# Fitting a helical minibinder to Veg protein

A phenylalanine sits on a strand of the Veg protein from Candidatus Limadaptatus, in a surface patch rich in leucine, valine and proline. A 77-residue minibinder was modelled with its first helix across this patch and its second helix alongside.

Target sequence: MRDSGKSILETKDGVRRLKGVPLLVRIDSGRGKTTVVRGRVDGVFPAVFTLRLDNGEIRSFSYSDVHTRGVMFLPPDDDKT

Starting binder: SRKARIEAIISLLIDLFLGIAWNLAQEGRLGEAFRHLRRAKRLVRKLEGSKQYRKYLSISRMMERRFKRKARRAAAQ

Computed backbone of the complex, before any changes:
Amino acid sequence: MRDSGKSILETKDGVRRLKGVPLLVRIDSGRGKTTVVRGRVDGVFPAVFTLRLDNGEIRSFSYSDVHTRGVMFLPPDDDKT
Amino acid sequence: SRKARIEAIISLLIDLFLGIAWNLAQEGRLGEAFRHLRRAKRLVRKLEGSKQYRKYLSISRMMERRFKRKARRAAAQ
């Protein structure tokens, strides 16, 4: 118990707590571009999680993408910020 | 209420980012840890006036001090 992979487990647990929670999400689209869209965590799996975006798209990310900021979760402050 | 719901979501995000920052720091990835800590601190400011504000402010400040000490030690090696 105390010797489980704490960094991955804690990140996975944190992402799991966001399932179904409406958020803004900043996604690194590659080539140095980022986009901010509305979405929510859809599925949480051992190696990856999925986001369901408001545009209907489903994207998958590793938990390390959260650490390296390939995907960032933001509060759902309407779209004003 | 809507305000309470948003504050609950902000609290979940703070917990996530503090946990990520902590884990990255334990792995020696301090630059990334600071970035997530700063993100958490920005969210804590959005909770100003709530019951949870002082707790998260205290936690974030303690973590920042610890991370700065780790960074100094790593730079000295």

Every structure and outcome here was computed, and none was measured. Each variant was compared with its parent, the best design up to that point.

## Helix 1 and the hydrophobic patch

Ile9Glu changed a binder isoleucine that rested against the target's Val21 and Pro76. The variant was far inferior by the score. No reliable binding pose emerged, probably because those nonpolar residues offered a carboxylate nothing in exchange for the water it would lose.

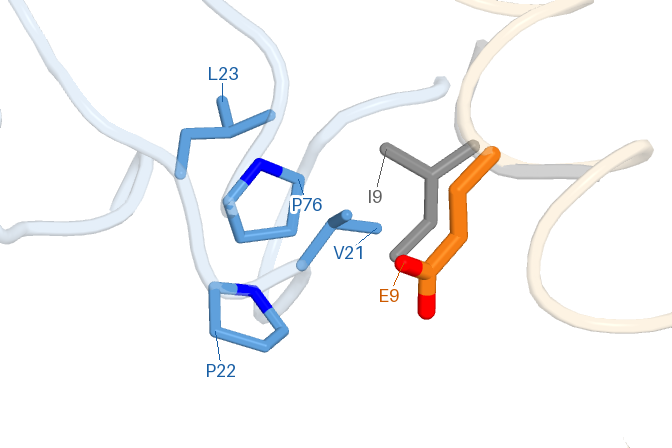
Ile9Glu overlaid on the parent's pose, with the old side chain gray, the new one orange, and target Val21, Pro22, Leu23 and Pro76 blue. Each close-up shows one of several predicted models, with close polar atoms joined by dashes; the discussion ignores those that don't recur across predictions.

Ile9Asp put a shorter acid in place of the same contact with target Val21 and Pro76. By the score, it was far inferior to the parent. Its placement was uncertain too, suggesting that shortening the side chain did not relieve the chemical mismatch.

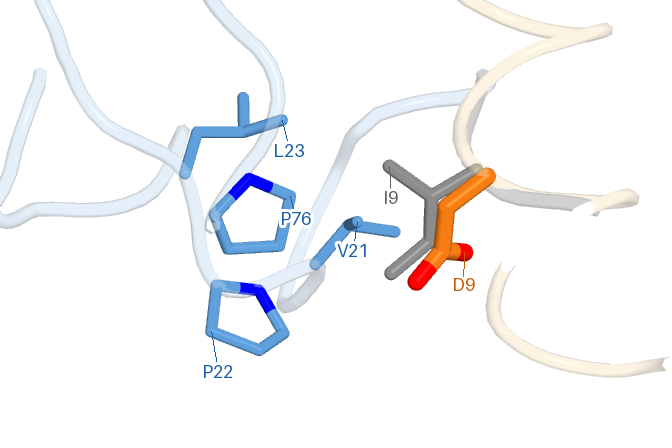
Ile9Asp overlaid on the parent's pose, beside target Val21, Pro22, Leu23 and Pro76.

Leu13Ile altered a binder leucine nestled among target Leu18, Leu23, Phe73, Leu74 and Pro75. This proved inferior by the score. Isoleucine lost Leu18 while keeping the other contacts. The two residues are isomers, so the likely cause was shape: isoleucine branches closer to the backbone.

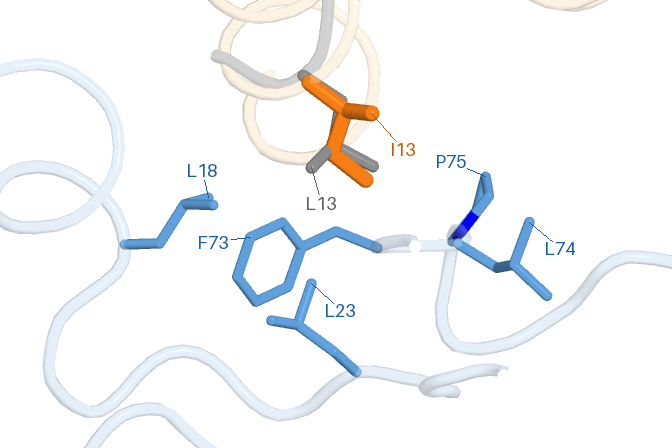
Leu13Ile among target Leu18, Leu23, Phe73, Leu74 and Pro75.

Leu16Lys and Leu24Asn came together, replacing binder leucines that touched target Gly14 and Phe73, and target His67, respectively. The pair was far inferior by the score and gave no dependable pose. Losing nonpolar packing was a plausible cause, though neither change was tested alone.

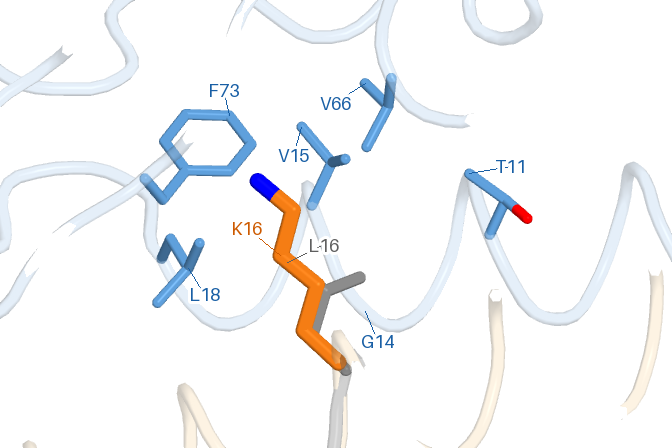
Leu16Lys overlaid on the parent's pose, near target Thr11, Gly14, Leu18 and Phe73.

Leu12Ala trimmed a binder residue lying against target Arg17 and Leu18, while Leu13Phe enlarged its neighbor in the pocket by target Phe73. The result was far inferior by the score. The binder could not be placed with confidence, which might reflect lost packing, crowding or both.

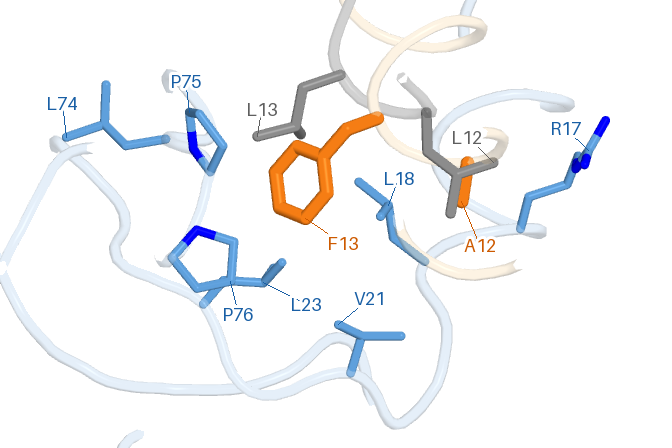
Leu13Phe and Leu12Ala, with target Arg17, Leu18, Leu23 and Pro75.

## Helix 2 and the polar rim

On the binder's second helix, Leu43Met replaced a residue touching target Pro75. The variant was about level by the score and was not kept. Methionine reached target Leu74 as well as Pro75, but the added contact brought no evident benefit.

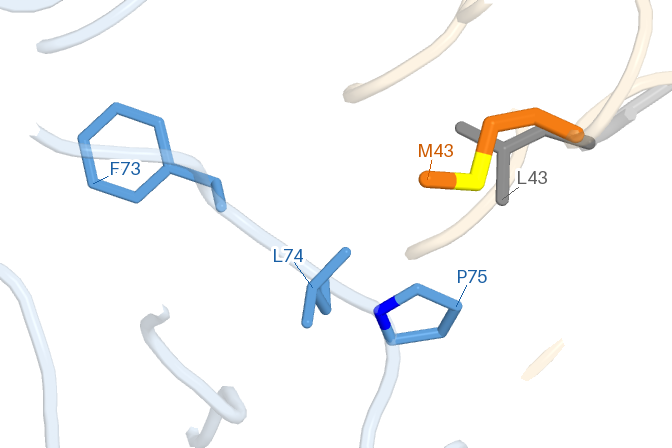
Leu43Met beside target Phe73, Leu74 and Pro75.

Glu27Asp shortened an acid on binder helix 1 that only grazed target Ser7. It was superior by the score, and the variant became the parent. Aspartate formed a hydrogen bond with Ser4 in a target loop. The shorter side chain may have positioned the same charge better, with less flexibility to give up.

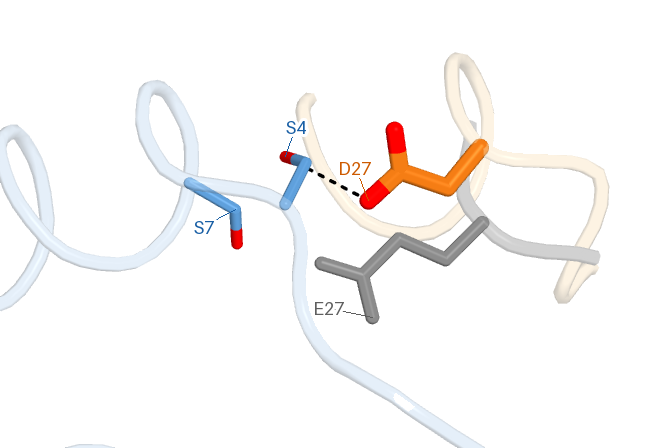
Glu27Asp with target Ser4 and Ser7.

His36Arg changed a helix 2 histidine that hydrogen-bonded to the backbone of target His67 and leaned on His67 and Arg69. This variant came out inferior by the score. Arginine kept the backbone bond and touched Arg69, but set positive charge beside positive charge, a likely penalty. Elsewhere, binder Asp15 gained a salt bridge to target Arg17, while binder Asn23, Asp27 and Arg29 lost polar links to the target.

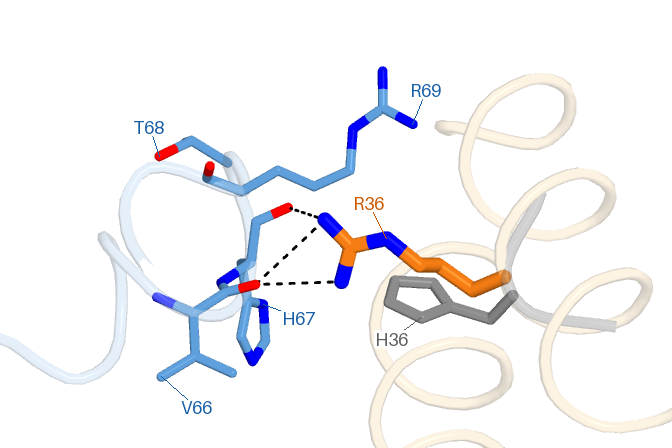
His36Arg near target Val66, His67, Thr68 and Arg69.

## The pocket beside target Phe73

Leu13Tyr introduced an aromatic ring where the binder's leucine met target Leu18, Leu23 and the stretch from Phe73 to Pro75. By the score it was far inferior, and no trustworthy pose was found. The pocket probably could not accommodate the ring and its polar hydroxyl.

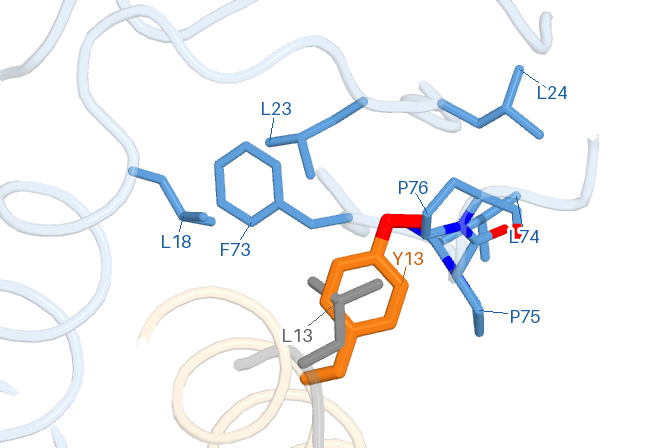
Leu13Tyr with target Leu18, Leu23, Phe73, Leu74 and Pro75.

Leu13Val put a smaller side chain into that same target pocket. The variant was far inferior by the score. Valine only brushed the residues that leucine had pressed against, and binder Asp27 and Arg29 lost polar contacts. New contacts elsewhere, including binder Phe17 against target Met72, apparently could not make up for an underfilled pocket.

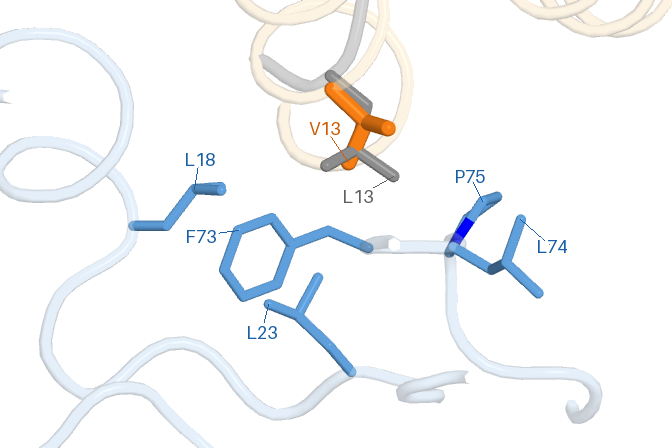
Leu13Val among target Leu18, Leu23, Phe73, Leu74 and Pro75.

## Along the binder's first helix

Asn23Gly removed a binder side chain that touched target Ser7 and hydrogen-bonded to Glu10. The change was superior by the score and was carried forward. Glycine itself made little contact, but binder Ile20 now met target Thr11, and binder Trp22 met target Lys6 and Glu10. Binder Asp27 exchanged its bond to target Ser4 for bonds to Lys6 and Ser7. Glycine usually destabilizes a helix, but here the space it left may have let the two proteins settle together differently.

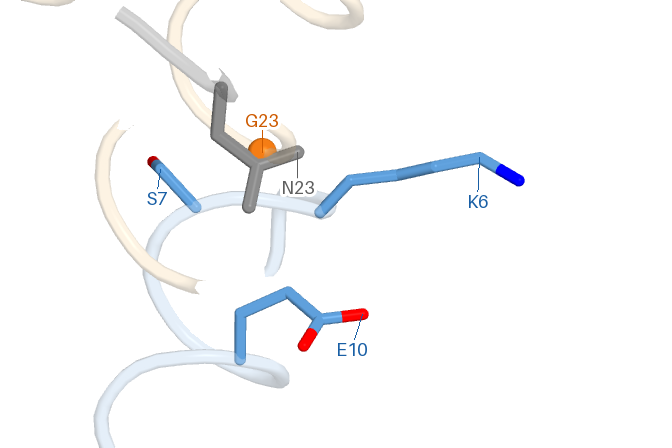
Asn23Gly opposite target Lys6, Ser7 and Glu10.

Leu13Met and Ile20Ser changed the binder's pocket leucine and the isoleucine resting on target Thr11. Together they were far inferior by the score, leaving the pose unresolved. Methionine may have fitted less snugly, or serine may have given up useful packing; the pairing could not separate these effects.

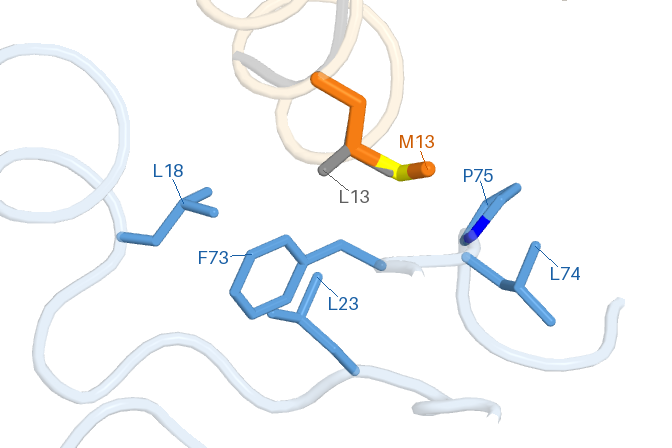
Leu13Met overlaid on the parent's pose, among target Leu18, Leu23, Phe73, Leu74 and Pro75.

Ile9Trp placed a large ring system at the binder's contact with target Val21 and Pro76. It was far inferior by the score, with no convincing pose. Taken with the two acids, this suggested that the position needed modest size as well as nonpolar character.

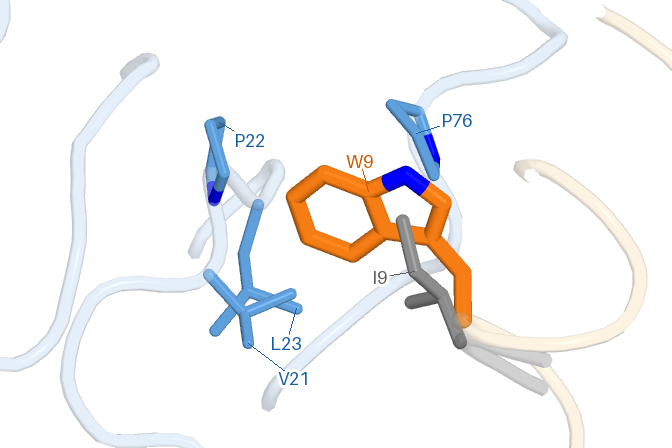
Ile9Trp beside target Val21, Pro22, Leu23 and Pro76.

Ile20Tyr enlarged the binder residue on target Thr11, and Asp27Gln replaced the acid bonded to the backbone of target Lys6 and Ser7 and to the Ser7 side chain. By the score, this combination was far inferior. No reliable complex was predicted. Tyrosine might have crowded the interface, while glutamine lacks the negative charge that suits the start of a helix, where those target residues sit. Either could have been responsible.

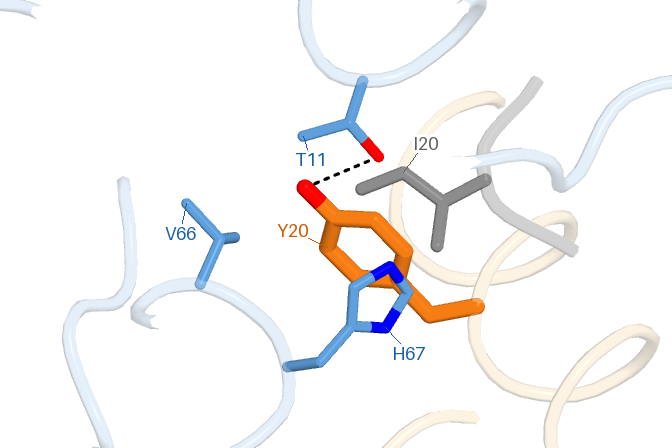
Ile20Tyr with target Thr11, Val66 and His67.

## The target's strand and its surroundings

Phe17Tyr added a hydroxyl to a binder ring that scarcely reached target Phe73, and Arg35Trp replaced a helix 2 arginine close to target Arg69. The variant was superior by the score and became the parent. Tyrosine hydrogen-bonded to the Phe73 backbone, and tryptophan lay against Arg69, although binder Arg39 now approached the like-charged target Arg26. The new bond, the swap of repulsion for packing, or both could explain the gain.

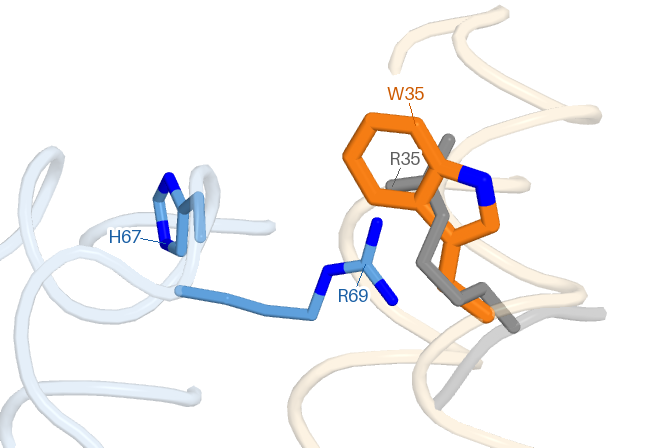
Arg35Trp beside target His67 and Arg69.

Leu16Ile reshaped a binder residue touching target Gly14 and Phe73. It was roughly equal to the parent by the score, so leucine stayed. Isoleucine kept Gly14 and traded Phe73 for Leu18, while binder Asp15 gained a salt bridge to target Arg17. This position seemed more tolerant of altered branching than position 13.

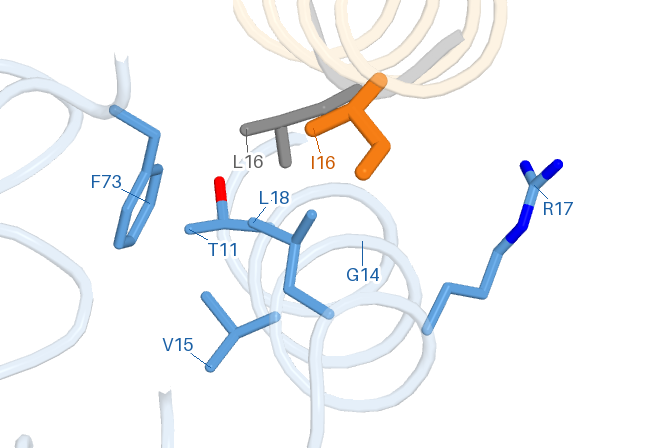
Leu16Ile near target Gly14, Arg17, Leu18 and Phe73.

Ile6Met and Gln26Asp changed binder residues resting on target Pro76 and Lys6, respectively. By the score little changed, and neither was retained. Methionine still touched Pro76, and aspartate added a salt bridge to Lys6, but binder Asp27 lost its packing against that lysine. These effects may have cancelled out.

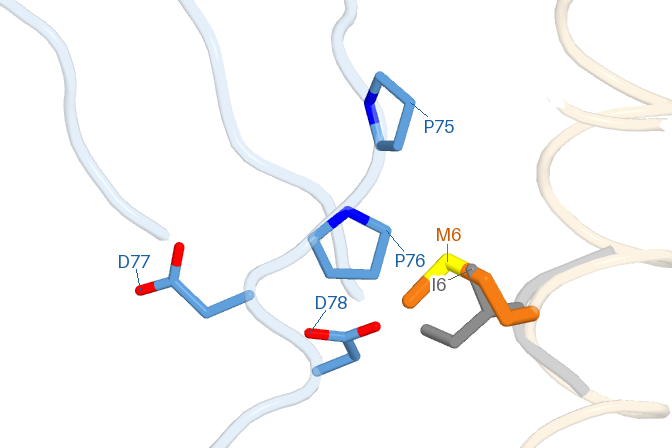
Ile6Met with target Pro75, Pro76, Asp77 and Asp78.

## The whole interface

The best design carried Phe17Tyr, Asn23Gly, Glu27Asp and Arg35Trp. It was far superior to the starting binder by the score, and its interface was predicted with confidence.

Final binder: SRKARIEAIISLLIDLYLGIAWGLAQDGRLGEAFWHLRRAKRLVRKLEGSKQYRKYLSISRMMERRFKRKARRAAAQ

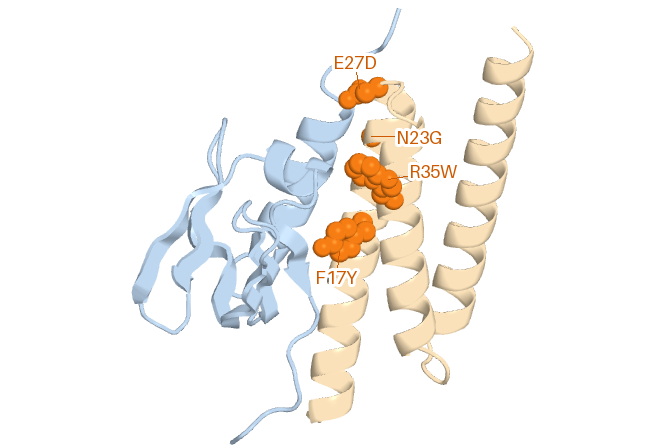
The final complex, with the target pale blue, the binder pale orange and the side chains that differ from the start as orange spheres.

The predictions favored a closely fitted aliphatic core on binder helix 1: leucine at 13 in the pocket by target Phe73, and isoleucine at 9 against target Val21 and Pro76. Nonpolar residues at binder positions 12, 16, 20 and 24 appeared to support that core, although the evidence came from paired changes. Position 16 accepted isoleucine, and position 43 accepted methionine.

Around the core, the predictions favored glycine at binder position 23 and aspartate at 27, facing the start of the target's first helix. They also favored tyrosine at 17 together with tryptophan at 35, and histidine over arginine at 36. For predicted binding, the things to avoid were acids or a bulky ring at 9, a smaller, differently branched or aromatic side chain at 13, and added positive charge beside target Arg69.